# A helical minibinder against a response regulator domain

Target, a response regulatory domain-containing protein from Actinomycetota: MARDFTQSPVRVVIVDDHRLFVDALALLLGHDERLDVIGTASDGPTAIDLAVDGNAEVAVIDVRMPEVDGIETAKRLKKRSPETSVILVTGLDEPQIAVQAKEAGAVALLKKGALHDQLKEAIIAAASSRQLTKN

Starting binder, 78 residues: MSERERRRRLHRLMRDLIVILREVVKSKDPEGADQAFELIRNYVEKKRAELEEDEEGKKLYKEIKKLFRKYEEKRAKQ

The predicted pose of the binder on its target:
Amino acid sequence: MARDFTQSPVRVVIVDDHRLFVDALALLLGHDERLDVIGTASDGPTAIDLAVDGNAEVAVIDVRMPEVDGIETAKRLKKRSPETSVILVTGLDEPQIAVQAKEAGAVALLKKGALHDQLKEAIIAAASSRQLTKN
Amino acid sequence: MSERERRRRLHRLMRDLIVILREVVKSKDPEGADQAFELIRNYVEKKRAELEEDEEGKKLYKEIKKLFRKYEEKRAKQ
């Protein structure tokens, strides 16, 4: 059955170690009726708890965070909530990040410089793919 | 946290805010864009003196001001 995201918006968490960045991004996304930003977090452990407790469908996670980085956060989140799709976001163009993102089970790796073109549709695509694999 | 590390974190945040501001300028949702713009502008202006302490900070602030002006001009035409 096809989902109408305007009636059933995608539950999203946003994770970056800079609180202002996550707050600003949440404001930009919050007026898209297809999306429901259910929370923001500034560290991996808090992000995992938020995503699990809120039944997040998509987690948008910055790769570069202190202590527990976004790759490790993605790995831990996939163990705790295999049904949550992870989109990783990076400020750097490093080939090893793409390999690590794939190994962590992320469904996408986006560059921060391209977010304006890609993020909303990547979130929708991730939610759609999750539905296709659920039996 | 050391002064050097605090400055590096500030510069990284400013680069990330430039990314968001480019999204704000291109946004077709004026309410969300206005809210994000005001949040960023208020923070950046509070940090102006700190940003102007070194050449990288001055460069970042200059770029951010250009994006502020670009968005303000866009809103003035709407």

The site centres on a target helix that exposes Leu20, Phe21, Ala24, Leu25, Leu27 and Leu28. Around this hydrophobic patch lie polar target residues, including Asp23, His31, Lys112, His116 and Asp117. The binder covers it with two helices joined by a loop.

All structures and effects on binding here are computational predictions, not measurements. Each mutant is built on the reference, the best design so far, and compared with it. Mutations are always in the binder.

## The first helix and the loop

The first mutant has serine in place of Val24 and methionine in place of Lys26. It is predicted to bind less favorably than the starting design, which remains the reference. Val24 rests against target Leu28, which the smaller, polar serine only grazes. Lys26 lies against target His116 and hydrogen-bonds to it, whereas methionine finds no lasting partner. Either loss could account for the result.

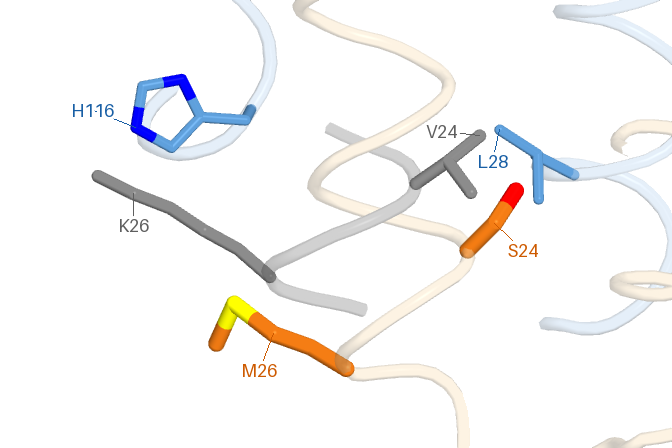
Serine in place of Val24 and methionine in place of Lys26 near target Leu28 and His116, with old side chains gray, new ones orange and target residues blue. Dashes in these pictures mark polar contacts in a single prediction; the description keeps to bonds found in a majority of the models.

Next come lysine in place of Arg22 and phenylalanine in place of Asp29. Predicted engagement of the target intensifies, and this mutant becomes the reference. Neither side chain at position 22 holds a steady contact in this comparison. In the loop, both aspartate and phenylalanine touch target His31, but an aromatic ring may offer histidine a better packing surface. That is an inference, since the mutations come together and the fit also shifts elsewhere: binder Ile20 and Ala36 lose target Leu28, and binder Val19 loses target Gly113.

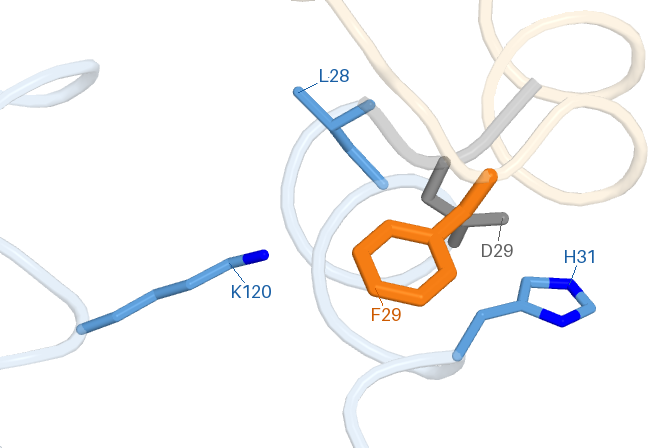
Phenylalanine in place of Asp29, with target Leu28, His31 and Lys120.

## Both helices over the hydrophobic patch

With valine in place of Ile20 and phenylalanine in place of Tyr43, modelled binding deteriorates, so neither is kept. Ile20 sits against target Phe21, Ala24 and Leu25. Valine, a carbon shorter, no longer reaches Leu25. Position 43, on the second helix, contacts target Leu20 with or without its hydroxyl, making the thinner packing at position 20 the likelier cause.

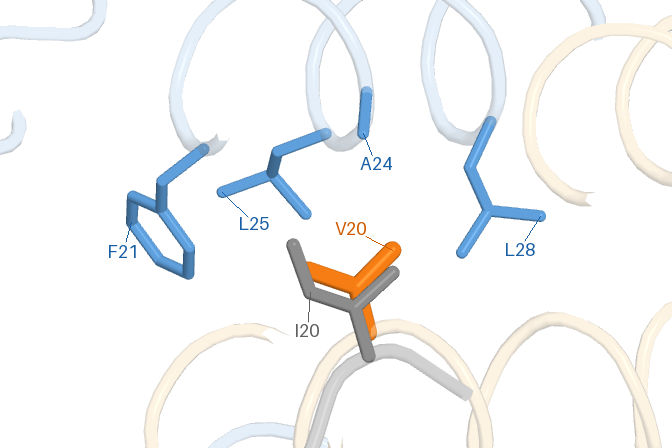
Valine in place of Ile20, with target Phe21, Ala24, Leu25 and Leu28.

Valine in place of Ile20 now comes with lysine in place of Leu39. The predicted grip is looser than the reference's. Valine retains only target Phe21. Lysine follows leucine along target Leu20, Asp23 and Leu27, but misses Ala24 and forms no salt bridge with Asp23. Both helices thus give up hydrophobic contact in the middle of the patch.

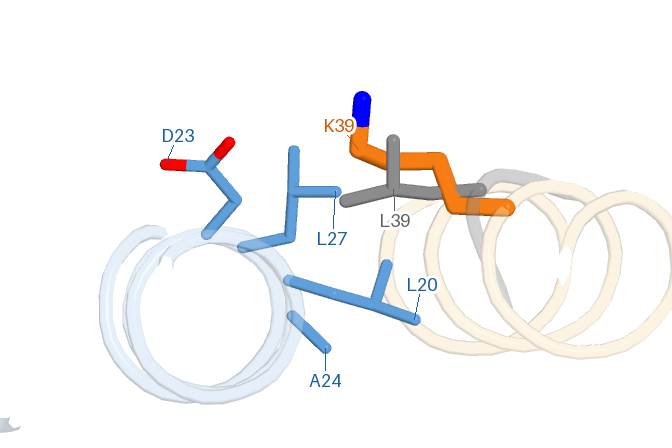
Lysine in place of Leu39, with target Leu20, Asp23, Ala24 and Leu27.

Another mutant carries tyrosine in place of Ala36 and isoleucine in place of Leu39. It is predicted to bind far less favorably. The model cannot place this binder with confidence, so its contacts are unknown. In the reference, Ala36 meets target Ala24, and such a close approach probably leaves little room for tyrosine, although isoleucine's different branching may also matter.

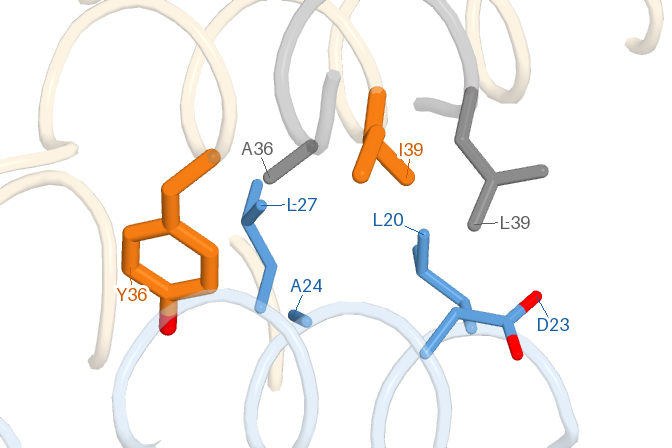
Tyrosine in place of Ala36 and isoleucine in place of Leu39, with target Leu20, Asp23, Ala24 and Leu27.

With methionine in place of Glu23 and phenylalanine in place of Tyr43, computed engagement strengthens, and both mutations pass into the new reference. Glu23 holds a charged side chain against target Leu28 and His116. Methionine keeps these neighbours and adds Leu25, and its flexible, nonpolar chain plausibly suits the leucines better. Phe43 still touches target Leu20, and its share of the gain is not isolated. Binder Ala36 regains target Leu28. Binder Arg9 and Arg12 lose their salt bridges to target Asp17, which suggests those pairs are dispensable.

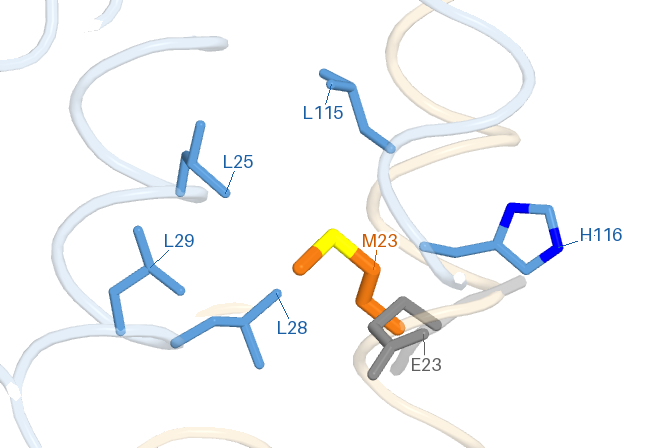
Methionine in place of Glu23, with target Leu25, Leu28, Leu29, Leu115 and His116.

Phenylalanine in place of Lys26 is paired with alanine in place of Phe43. Predicted binding deteriorates sharply, and the reference stands. Lys26 by now forms a salt bridge with target Asp117, while phenylalanine, like methionine earlier, makes no stable contact. Ala43 still touches target Leu20 but has much less surface to offer. The lost charge pair and the lost ring could both contribute.

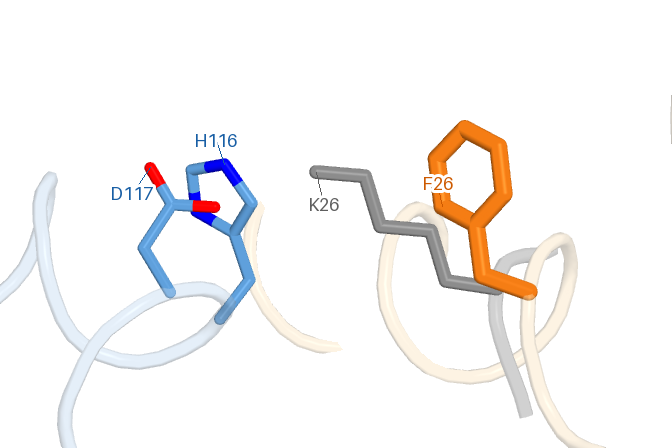
Phenylalanine in place of Lys26, with target His116 and Asp117.

The next mutant has tryptophan in place of Ile20 and tyrosine in place of Ser27. Its modelled grip is far looser, and no reliable binding arrangement emerges. In the reference, Ile20 fits against target Phe21 and Leu25, and Ser27 in the loop just brushes target Leu28. The large rings may crowd the interface, but the structure is too uncertain to confirm this.

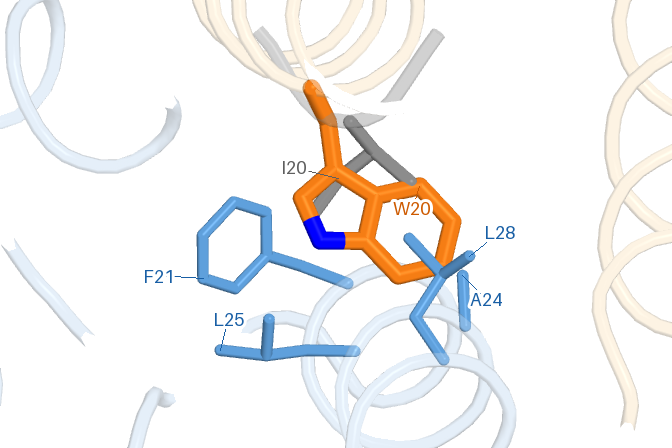
Tryptophan in place of Ile20, with the mutant laid onto the reference's pose beside target Phe21, Ala24, Leu25 and Leu28.

## The rim and the centre

Leucine in place of Arg12 comes with arginine in place of Gln35. This mutant is expected to bind about as favorably as the reference, which is retained. Arg12 lies near target Arg64, a like charge, and leucine removes that pairing without making a steady contact of its own. Arginine leans on target Leu27 as glutamine does, and binder Ala36 also reaches Leu27. These rim positions seem tolerant, unless opposing effects cancel.

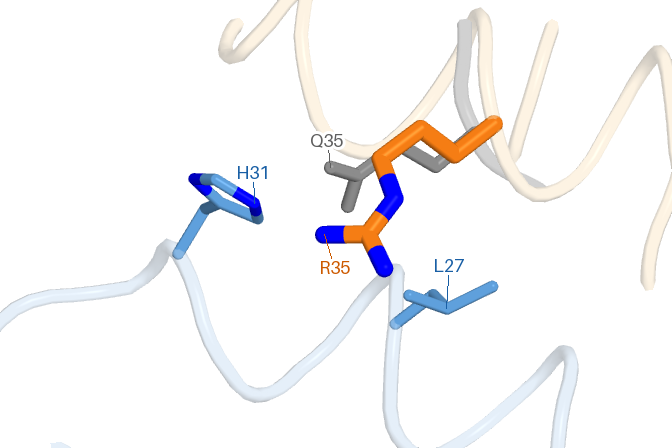
Arginine in place of Gln35, with target Leu27 and His31.

With phenylalanine in place of Ile20 and glutamate in place of Phe29, predicted engagement wanes markedly. Phe20 adds target Ala24 and Leu28 to isoleucine's partners, but the binder shifts. Binder Asp16, Lys22 and Met23 lose target Phe21, His116 and Leu25, respectively. Glu29 gives up the ring's packing against target His31 and Asp32 and scarcely reaches Lys120. Extra contact at one position need not mean a better fit overall.

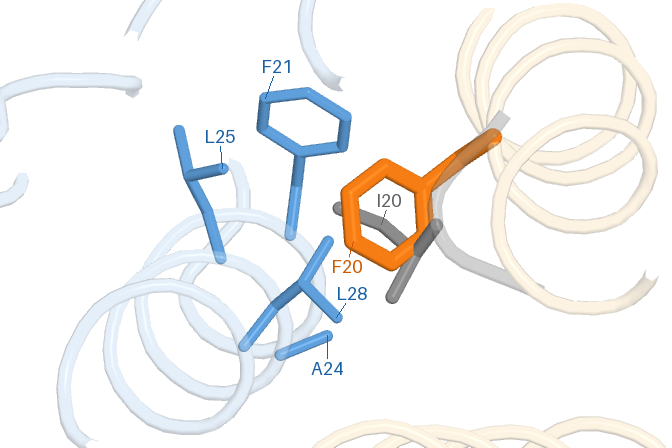
Phenylalanine in place of Ile20, with target Phe21, Ala24, Leu25 and Leu28.

Glutamate in place of Ile20 is combined with tryptophan in place of Leu39. Computed binding falls steeply, and the binder adopts a different pose. Glu20 leaves target Phe21 and Leu25 for Ala24, close to the like charge of Asp23. Trp39 moves from target Leu20, Asp23 and Ala24 to a pocket lined by Phe21, Leu25, Leu28, Leu115, His116 and Leu119, and hydrogen-bonds to the backbone of target Lys112. Even this extensive packing apparently cannot make up for the original arrangement.

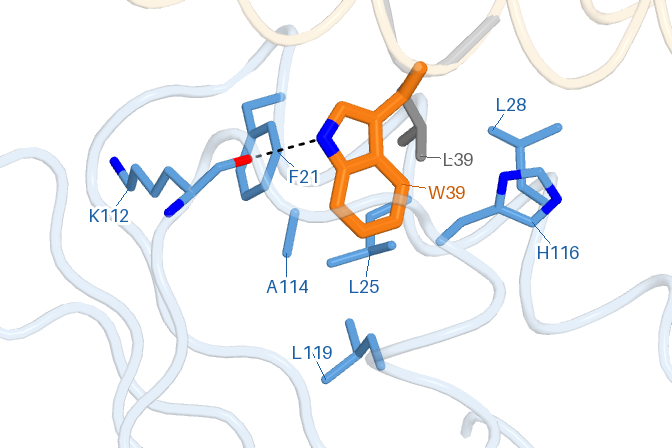
Tryptophan in place of Leu39, with the old binder laid onto the new pose, among target Phe21, Leu25, Leu28, Lys112, His116 and Leu119.

With leucine in place of Glu31 and phenylalanine in place of Ile40, the expected grip is much looser, and the binder's placement is uncertain. The reference sets Glu31 against target His31 and Ile40 against target Ala24. A ring at position 40 may be too bulky for that close approach, though the polar rim contact is altered too.

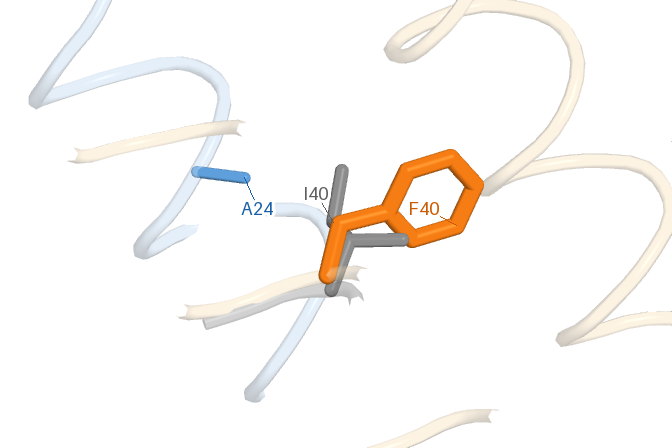
Phenylalanine in place of Ile40, with target Ala24.

Another mutant has valine in place of Asp16 and isoleucine in place of Ser27. It is predicted to bind less favorably, and in a different pose. Binder Asp16 touches target Phe21 and forms a salt bridge with target Lys112, despite lying near the target's own Asp16. Valine cannot make that bridge and ends up on target Leu27, while position 27 moves from the edge of target Leu28 to Leu20. The charge pair may help hold the binder in register.

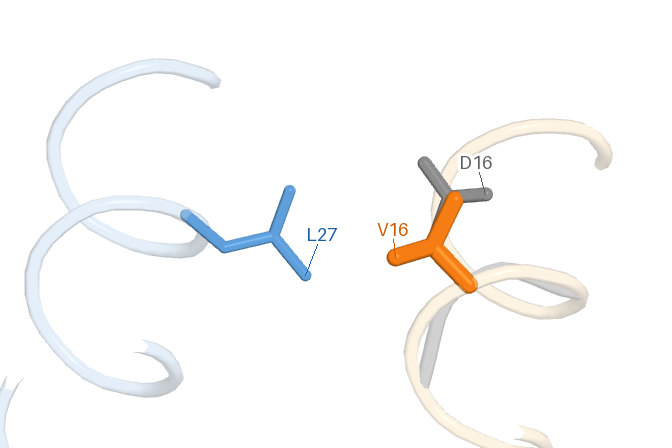
Valine in place of Asp16 beside target Leu27, with the old binder laid onto the new pose.

With lysine in place of Arg12 and phenylalanine in place of Leu17, modelled engagement drops greatly. Lys12 touches target His18 and trades one like-charged neighbour, target Arg64, for another, Lys112. Phe17 contacts target Leu20 just as leucine does. These contacts do not explain so large a loss.

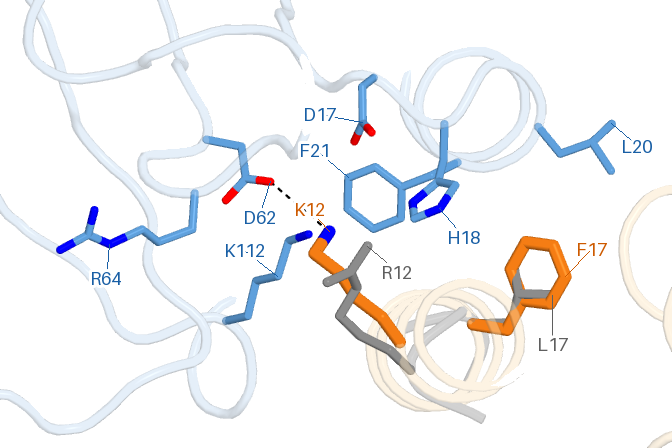
Lysine in place of Arg12 and phenylalanine in place of Leu17, with target Asp17, His18, Leu20, Phe21, Arg64 and Lys112.

Glutamate in place of Ile20 is next paired with isoleucine in place of Ala33. Predicted binding deteriorates severely, again in a different pose. Glu20 loses target Phe21 and Leu25 and sits near the negative Asp23. Position 33, previously just within reach of target Leu28, lands on Leu20. Both Glu20 mutants relocate, suggesting that the patch accommodates a charge at position 20 poorly.

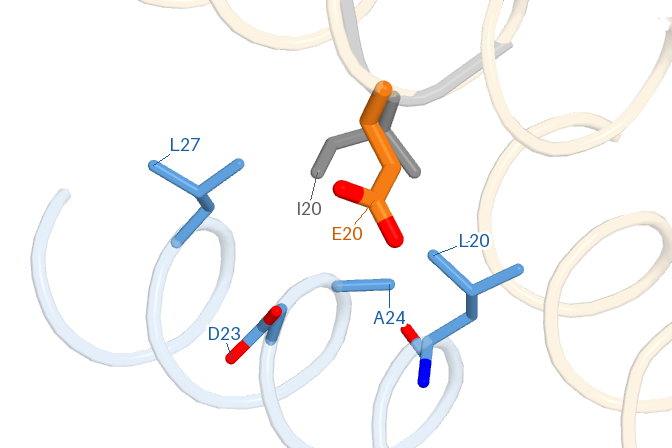
Glutamate in place of Ile20, with the old binder laid onto the new pose, near target Leu20, Asp23, Ala24 and Leu27.

## The face of the second helix and its neighbours

With arginine in place of Ala33 and serine in place of Ala36, the computed grip is looser. Arg33, like alanine, only skims target Leu28. Ser36 keeps alanine's contact with target Leu28 and replaces its packing against Ala24 with a hydrogen bond to that residue's backbone. The bond may not repay the cost of burying a hydroxyl, although arginine could share responsibility.

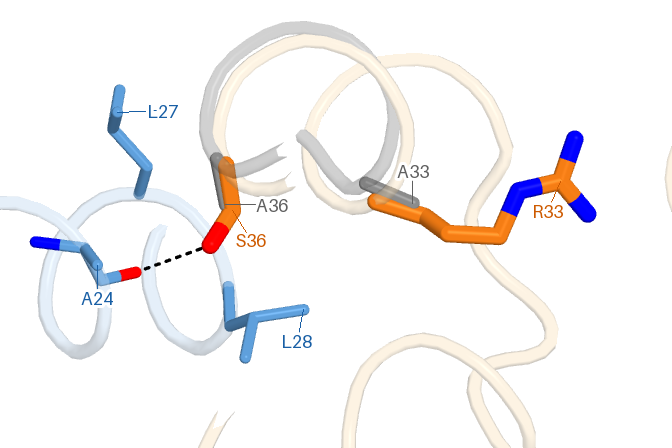
Arginine in place of Ala33 and serine in place of Ala36, with target Ala24, Leu27 and Leu28.

Leucine in place of Met23 comes with methionine in place of Leu39. The mutant is predicted to bind less favorably than the reference. Leu23 keeps target Leu28 and His116 but exchanges Leu25 for Leu115. Met39 adds target Leu27 to leucine's contacts, and binder Arg12 regains its salt bridge with target Asp17. Those gains leave the decline only partly explained, with the lost reach to Leu25 a possible cause.

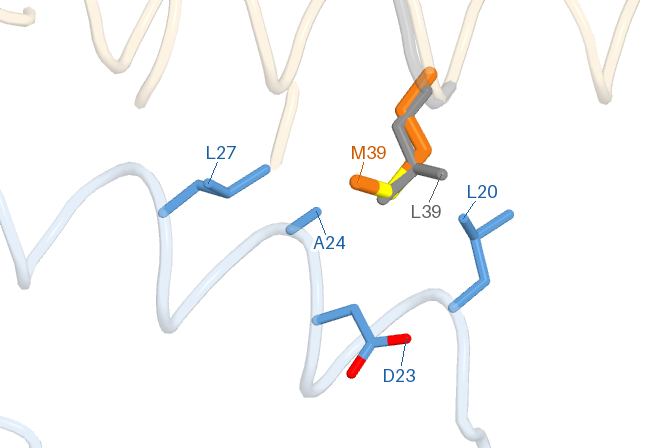
Methionine in place of Leu39, with target Leu20, Asp23, Ala24 and Leu27.

## What this target asks of a binder

The best design overall carries lysine in place of Arg22, methionine in place of Glu23, phenylalanine in place of Asp29 and phenylalanine in place of Tyr43. It is predicted to bind far better than the start, with a confidently modelled interface.

Final binder: MSERERRRRLHRLMRDLIVILKMVVKSKFPEGADQAFELIRNFVEKKRAELEEDEEGKKLYKEIKKLFRKYEEKRAKQ

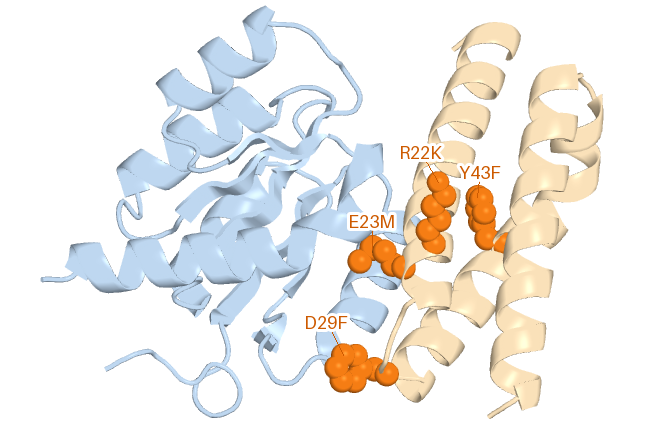
The whole final complex, with the target pale blue, the binder pale orange and side chains that differ from the start as orange spheres.

Because the mutations come in pairs, preferences at single positions are inferences. The predictions favor a closely fitted hydrophobic centre. On the first helix, that means Ile20 against target Phe21 and Leu25, Met23 reaching target Leu25, Leu28 and His116, and Val24 on target Leu28. On the second, small Ala36 and aliphatic Leu39 and Ile40 surround target Ala24, while Phe43 joins the first helix's Leu17 on target Leu20.

At the rim, they favor an aromatic residue at binder position 29 beside target His31, an acid at 16 for target Lys112, and a lysine at 26 for target Asp117. Binder positions 12 and 35 appear more flexible, and salt bridges to target Asp17 appear optional.

The predictions disfavor shortening, enlarging or charging binder position 20, and introducing rings at 17, 36 or 40. They also argue against polar side chains at 24, 36 or 39, and against added contacts that come at the price of moving the binder out of its pose.